The target is a bacterial head-tail adaptor protein.

Target sequence: MALAAGTLRETVLIEQQQETRNALGETTVAWVPFATRRASVESISYQEQERRKQIGGTGTFVVRCRFVDGITGKMRVKWSSRSDRLLYIASVVERGHRDEHELTCDEKAT

Starting nanobody, numbered sequentially along the chain: QVQLQESGGGLVQAGGSLRLSCAASGSDFSDDAMGWYRQAPGKQREFVAISFLGITHYAGSVKGRFTISRDNAKNTVYLQMNSLEPEDTAVYYCNVERNDKYYWGQGTQVTVSA

Here is the predicted structure of the unmutated complex.
């Protein structure tokens, strides 16, 4: 079932890691854009977090957006419309036939 | 199908400014991300700036010095580069994300002399 456009009120940037080498030969990592989406972002209650065995951070969120080809659980969601809060993807679920993604994300304290 | 044409590159002394433009051919791009990347010789292409639905993001190395803007009526994205430094020397590419594909321009050379 496709998401209704009016429910996608947030703007998110999906980021992936890019490895580089510094002058000392050390690997450094930068987060770079992978995709941009309008999305819904909803927090999950403590009871639901325990049922899903989610651990860490300040909370768990479900991000829903139009299908993102190539998205993985190693990426993160930058919540651009909400102070650039960072939500790290824990699971990726495709809904419908390439219609939408549902991302369960953890916000980590830093 | 989507063609991008950068312009505005050139040679400038450190501390100077340049404004890059990128015109996109085709239909309206108002709902698509448009951005700028750069690649110095022997280095990977790196992110510079992106504009999507009124939201902008910048690489840490350019934040506060560069400003991305766009004119949706002209399908054009701009990069205002102030306080340029020699390490900003690179080929600058604009891009558009549309339908899960990235489209790239040919690039424009920016050279910053000490």
């Amino acid at each position: 079932m496709a998401l209704a456009a009016g429910t996608l009120r947030e703007t998110v940037l999906i980021e992936q890691q890019q490895e580089t080498r510094n002058a000392l030969g050390e690997t450094t990592v930068a987060w770079v854009p992978f995709a941009t989406r309008r999305a819904s972002v909803e927090s999950i209650s403590y009871q639901e977090q325990e049922r899903r065995k989610q651990i860490g951070g300040t909370g768990t969120f479900v991000v829903r957006c139009r299908f993102v080809d190539g998205i993985t659980g190693k990426m993160r969601v930058k919540w651009s419309s909400r102070s650039d809060r960072l939500l790290y993807i824990a699971s990726v679920v495709e809904r419908g036939h390439r219609d939408e993604h549902e991302l369960t994300c953890d916000e980590k304290a830093t | 199908q989507v063609q991008l044409q950068e312009s505005g590159g050139g040679l400038v002394q450190a501390g100077g400014s340049l404004r890059l433009s990128c015109a996109a051919s085709g239909s309206d791009f108002s709902d698509d991300a448009m951005g700028w990347y750069r690649q110095a010789p022997g280095k990977q292409r790196e992110f510079v700036a992106i504009s999507f639905l009124g939201i902008t993001h910048y690489a840490g190395s350019v934040k506060g010095r560069f400003t991305i803007s766009r004119d949706n009526a002209k399908n054009t994205v701009y990069l205002q580069m102030n306080s340029l430094e020699p390490e900003d020397t690179a080929v600058y590419y604009c891009n558009v994300e549309r339908n899960d594909k990235y489209y790239w321009g040919q690039g424009t050379q920016v050279t910053v002399s000490a």

All structures and binding outcomes here are computed predictions, not measurements.

## Aspartate 100 to phenylalanine

The binder's Asp100, in the CDR3 loop, forms salt bridges with target Arg37 and Arg66. Replacing it with phenylalanine has a strongly unfavorable effect on predicted binding, so the starting design remains the running best.

The variant cannot be placed reliably on the target. A large, nonpolar ring probably makes a poor neighbor for these charged arginines.

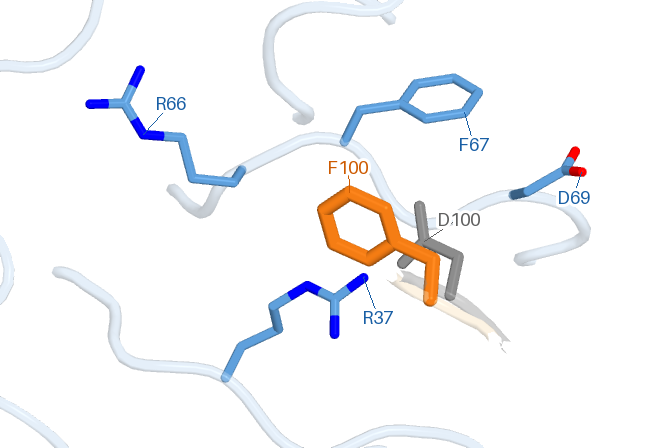
Aspartate 100 to phenylalanine, with the old side chain in gray, the new one in orange, and target Arg37, Arg66, Phe67 and Asp69 in blue. These views use one predicted model apiece and draw its polar contacts as dashes; the text follows the consensus of the predictions, so the two can differ.

## Aspartate 100 to serine

Serine at binder position 100 also removes the charge that pairs with target Arg37 and Arg66. In predicted binding, this variant roughly matches the running best, and Asp100 stays.

Ser100 hydrogen bonds to target Arg37 and to the backbone of target Asp69. The negative charge seems dispensable if a small polar group supplies hydrogen bonds instead.

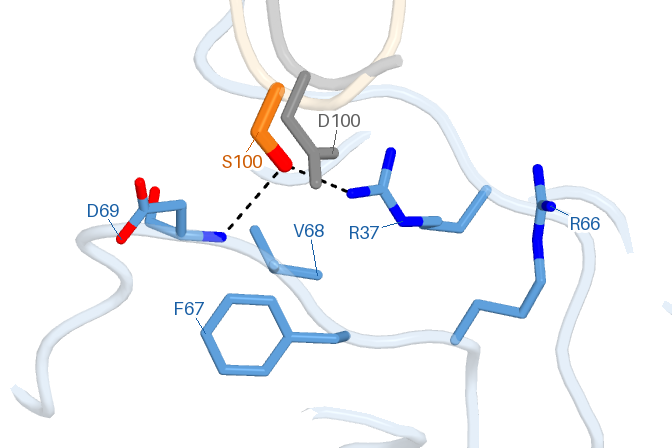
Aspartate 100 to serine, shown with target Arg37, Arg66 and Asp69.

## Isoleucine 50 to leucine

In CDR2, the binder's Ile50 only grazes target Pro33 and Thr36. Replacing it with leucine leaves the nanobody a stronger predicted binder, and this variant becomes the running best.

Leu50 rests against target Leu13, Pro33 and Thr36, while the binder's framework Gln44 gains contact with target Gln18. Leucine is the same size as isoleucine but branches farther from the backbone, which likely suits this mostly nonpolar patch.

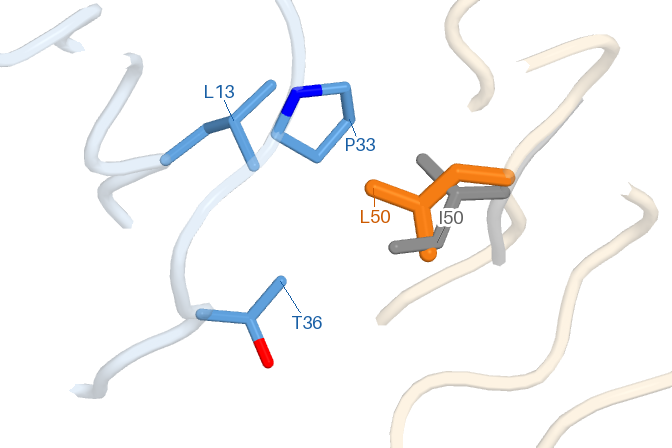
Isoleucine 50 to leucine, shown with target Leu13, Pro33 and Thr36.

## Tyrosine 102 to phenylalanine

The binder's Tyr102, in CDR3, hydrogen bonds to the backbone of target Phe34. With phenylalanine there, computed affinity is higher than that of the running best, so Phe102 is carried forward alongside Leu50.

Without its hydroxyl, the ring only brushes target Phe34 and Ala35. These contacts do not explain the gain, but they suggest that a modelled hydrogen bond is not always worth keeping.

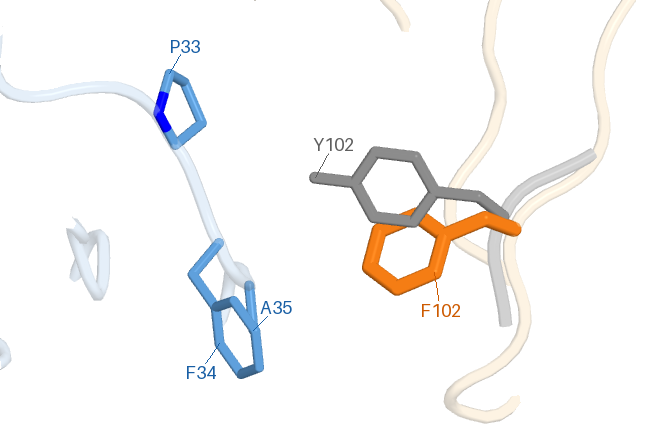
Tyrosine 102 to phenylalanine, shown with target Pro33, Phe34 and Ala35.

## Leucine 50 to phenylalanine

In the running best, Leu50 lies against target Leu13 and Pro33. The phenylalanine variant is expected to lose a great deal of affinity, and Leu50 stays.

No dependable bound arrangement emerges. Both side chains are hydrophobic, so the likely trouble is fitting a larger, rigid ring into a space that suits leucine.

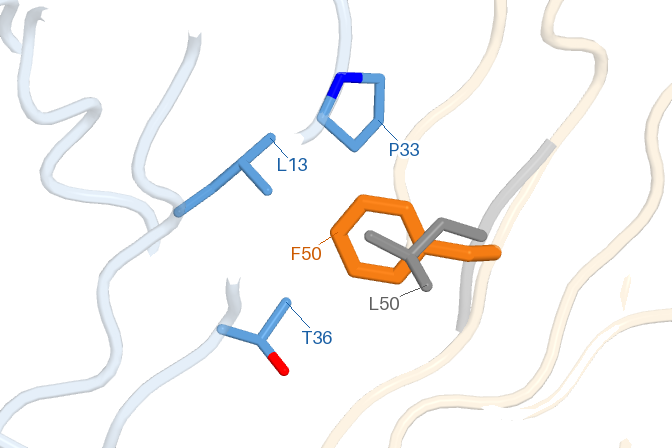
Leucine 50 to phenylalanine, shown with target Leu13, Pro33 and Thr36.

## Phenylalanine 52 to lysine

The binder's Phe52, in CDR2, lies across target Thr11, Thr36 and Arg37. The lysine variant is predicted to be a much weaker binder than the running best and is set aside.

Its position on the target is uncertain. Lysine gives up the broad face of the ring and would bring a positive charge near target Arg37, and either could contribute.

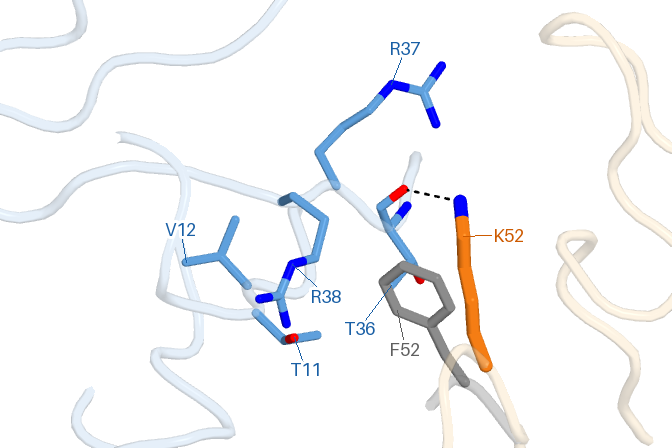
Phenylalanine 52 to lysine, shown with target Thr11, Thr36, Arg37 and Arg38.

## Phenylalanine 102 to proline

Proline replaces the binder's Phe102, which lightly touches target Phe34 and Ala35. The predicted effect on binding is highly unfavorable, and Phe102 stays.

Pro102 makes no consistent contact with the target. Binder Ala33 also loses its contact with target Thr36, and binder Glu97 loses both its packing against target Ala35 and its hydrogen bond to the Thr36 backbone. Proline restricts the main chain and may reshape CDR3, so even a lightly engaged position can affect its neighbors.

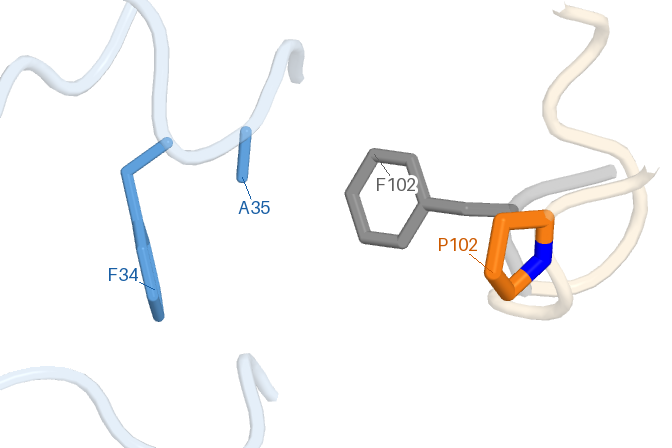
Phenylalanine 102 to proline, shown with target Phe34 and Ala35.

## Phenylalanine 52 to isoleucine

Isoleucine takes the place of the binder's Phe52 ring, which covers target Thr11, Thr36 and Arg37. In predicted binding, the variant falls far short of the running best and is dropped.

Ile52 still meets the threonines but no longer reaches Arg37. A salt bridge from binder Asp31 to target Arg38 disappears, as does the contact between binder Leu50 and target Pro33. Hydrophobicity alone seems insufficient, perhaps because a flat ring can lie along an arginine as a shorter, branched chain cannot.

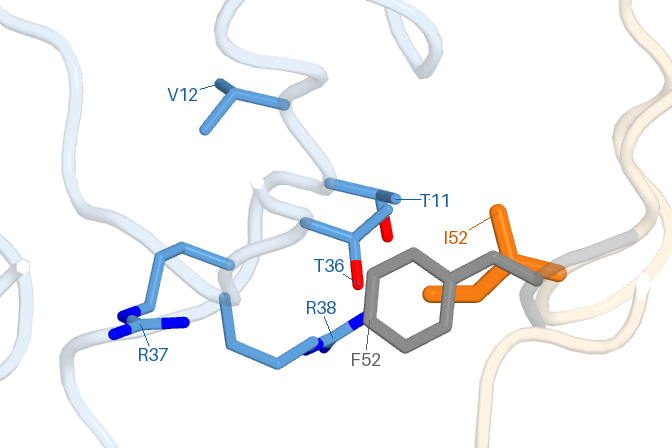
Phenylalanine 52 to isoleucine, shown with target Thr11, Thr36, Arg37 and Arg38.

## Glutamate 97 to arginine

The binder's Glu97, in CDR3, sits against target Ala35 and Thr36, hydrogen bonds to that threonine's backbone and side chain, and forms a salt bridge with target Arg37. Replacing it with arginine leaves a far weaker predicted binder, so Glu97 stays.

Arg97 touches target Ala35 and hydrogen bonds to the backbone of target Phe34, but the links to Thr36 and Arg37 are gone. Binder Asp31, Ala33 and Gln44 lose contacts too. A long, positive hydrogen bond donor probably clashes with a site that suits a negative acceptor.

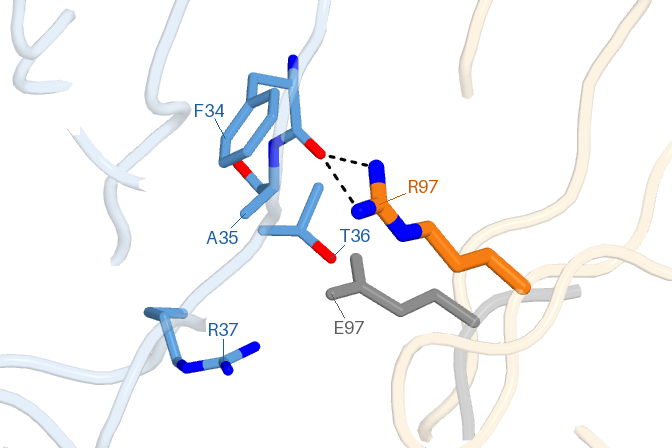
Glutamate 97 to arginine, shown with target Phe34, Ala35, Thr36 and Arg37.

## Leucine 53 to phenylalanine

The binder's Leu53, in CDR2, leans on target Arg38. With phenylalanine there, computed affinity appears about the same as that of the running best, which keeps Leu53.

Phe53 also leans on target Arg38, although binder Asp31 loses its salt bridge to that residue and binder Leu50 loses touch with target Leu13. There seems to be room for a ring, but no net benefit from it.

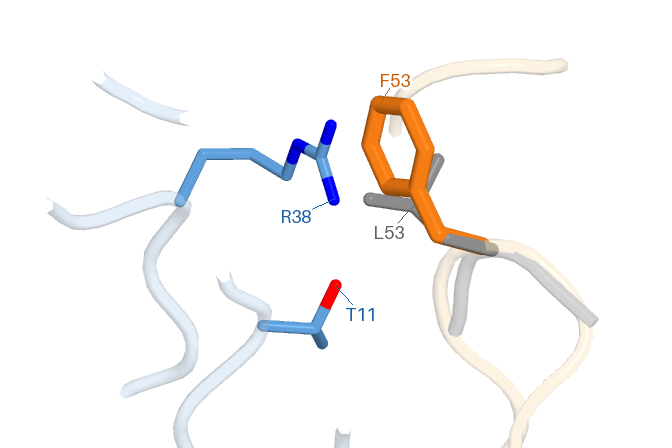
Leucine 53 to phenylalanine, shown with target Thr11 and Arg38.

## Leucine 53 to proline

Proline now replaces the binder's Leu53, the neighbor of target Arg38. This variant is predicted to lose much of its affinity and is not kept.

Pro53 merely skims target Thr11 and no longer meets Arg38. The binder's Asp31 salt bridge is lost, along with the contact between its Gln44 and target Gln18. Proline likely lacks the reach, and it may also distort CDR2.

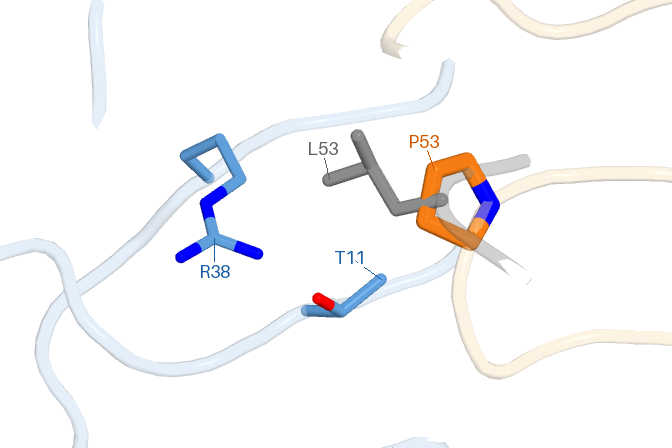
Leucine 53 to proline, shown with target Thr11 and Arg38.

## Leucine 50 to methionine

Methionine replaces the binder's Leu50, which nestles against target Leu13 and Pro33. The variant is modelled as a much weaker binder than the running best, and Leu50 stays.

Met50 contacts target Leu13 and Thr36 but not Pro33. Elsewhere, binder Asp31, Gln44 and Asp100 lose their links to target Arg38, Gln18 and Arg66, respectively. The longer, unbranched chain may shift how the whole nanobody sits, again suggesting that shape matters here.

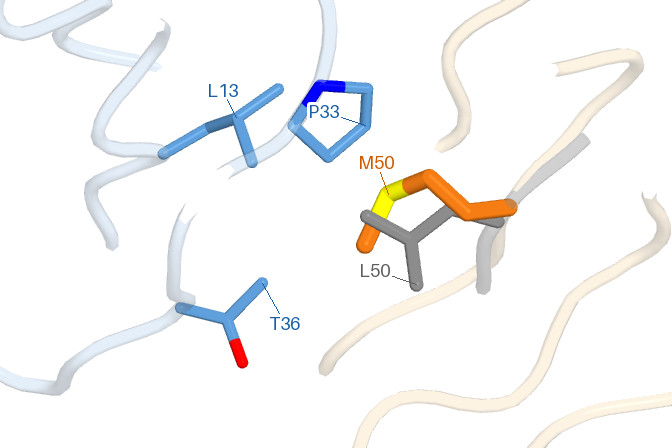
Leucine 50 to methionine, shown with target Leu13, Pro33 and Thr36.

## Glutamate 97 to asparagine

Asparagine replaces the binder's Glu97, which touches target Ala35 and bonds with target Thr36 and Arg37. The effect on predicted binding is unfavorable, and the running best is unchanged.

Asn97 makes only glancing contact with target Phe34, and binder Asp100 loses its salt bridge to target Arg66. Though polar, asparagine is shorter and uncharged, which probably keeps it from reproducing the glutamate's interactions.

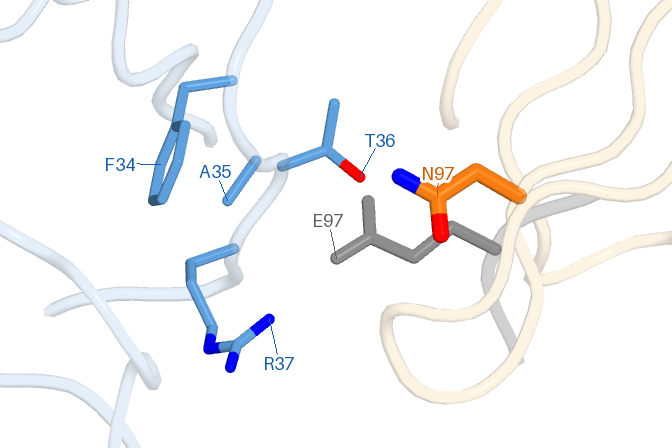
Glutamate 97 to asparagine, shown with target Phe34, Ala35, Thr36 and Arg37.

## Glutamate 97 to alanine

Alanine trims the binder's Glu97 to a methyl group, removing the carboxylate that engages target Thr36 and Arg37. The variant greatly underperforms the running best in predicted binding and is discarded.

It has no trustworthy placement on the target. Since alanine adds neither bulk nor charge, the result suggests that the glutamate's own interactions are important.

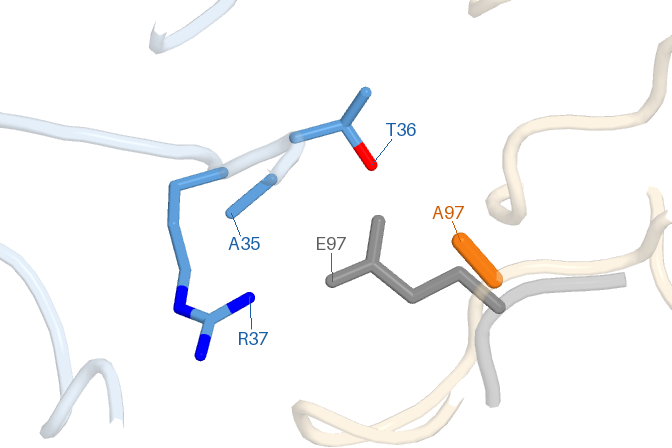
Glutamate 97 to alanine, shown with target Ala35, Thr36 and Arg37.

## Phenylalanine 52 to threonine

Threonine replaces the binder's Phe52, which spans target Thr11, Thr36 and Arg37. This leaves the nanobody a much weaker binder in the prediction, and Phe52 stays.

The complex is too uncertain for its contacts to be read. A small polar side chain presumably cannot cover the same surface, and the lysine and isoleucine results also point to a need for the ring.

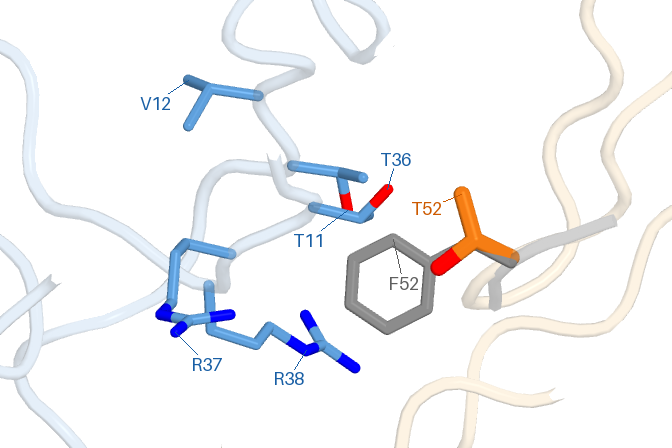
Phenylalanine 52 to threonine, shown with target Thr11, Thr36, Arg37 and Arg38.

## Leucine 53 to isoleucine

The binder's Leu53, resting on target Arg38, changes to its isomer isoleucine. Predicted affinity is lower than that of the running best, so Leu53 stays.

Ile53 still contacts target Arg38, but binder Asp31 loses its salt bridge there. The phenylalanine variant loses that bridge at no evident cost, so this alone does not explain the decline. Branching next to the backbone may suit the loop less well.

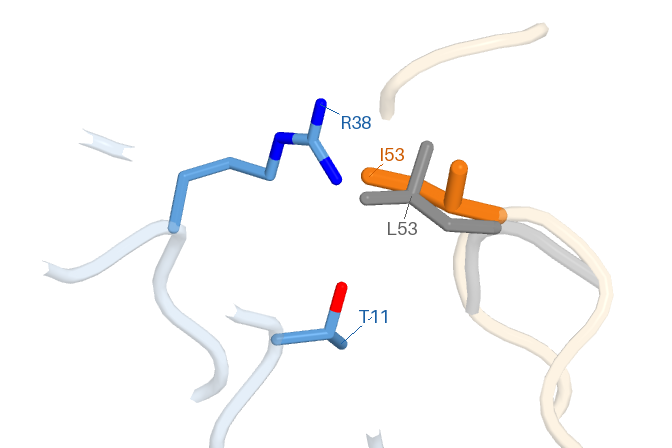
Leucine 53 to isoleucine, shown with target Thr11 and Arg38.

## Isoleucine 55 to tyrosine

The binder's Ile55, in CDR2, touches target Thr11 and Ser80. The tyrosine variant is expected to gain affinity and becomes the running best.

Tyr55 keeps those contacts and extends to target Ser81, while binder Leu53 gains contact with target Thr11. A longer aromatic side chain with a polar tip likely covers this serine-bearing loop more fully.

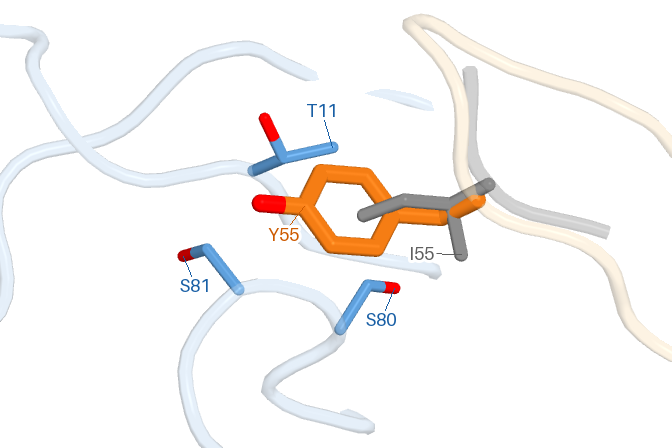
Isoleucine 55 to tyrosine, shown with target Thr11, Ser80 and Ser81.

## The resulting design

The overall best design combines isoleucine 50 to leucine, tyrosine 102 to phenylalanine and isoleucine 55 to tyrosine. Its predicted binding is far better than that of the start, and its interface is modelled with confidence.

Final sequence: QVQLQESGGGLVQAGGSLRLSCAASGSDFSDDAMGWYRQAPGKQREFVALSFLGYTHYAGSVKGRFTISRDNAKNTVYLQMNSLEPEDTAVYYCNVERNDKFYWGQGTQVTVSA

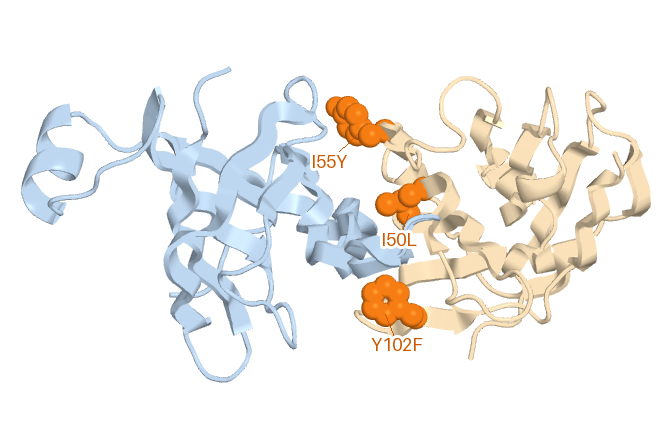
The whole final complex, with the target in pale blue, the binder in pale orange, and the side chains that differ from the start as orange spheres.

## What this target wants from a binder

The predictions favor close packing from CDR2 and polar bonds from CDR3, largely against the target's strands. In CDR2, that means leucine at 50 against target Leu13 and Pro33, phenylalanine at 52 across target Thr11, Thr36 and Arg37, and tyrosine at 55 beside target Ser80 and Ser81. Binder position 53 accepts leucine or phenylalanine against target Arg38.

In CDR3, they favor glutamate at 97 to engage target Thr36 and Arg37, a small polar residue such as aspartate or serine at 100, and phenylalanine at 102. Binder Asp31, Ala33, Gln44, Arg45, Phe47 and His57 also line the final interface, but their preferences are untested.

The predictions argue against removing the binder's ring at 52 or its carboxylate at 97, and against phenylalanine at 100 or proline at 53 or 102. They also discourage treating hydrophobic residues as interchangeable: phenylalanine or methionine at 50, and isoleucine at either 50 or 53, all give weaker predicted binding than leucine.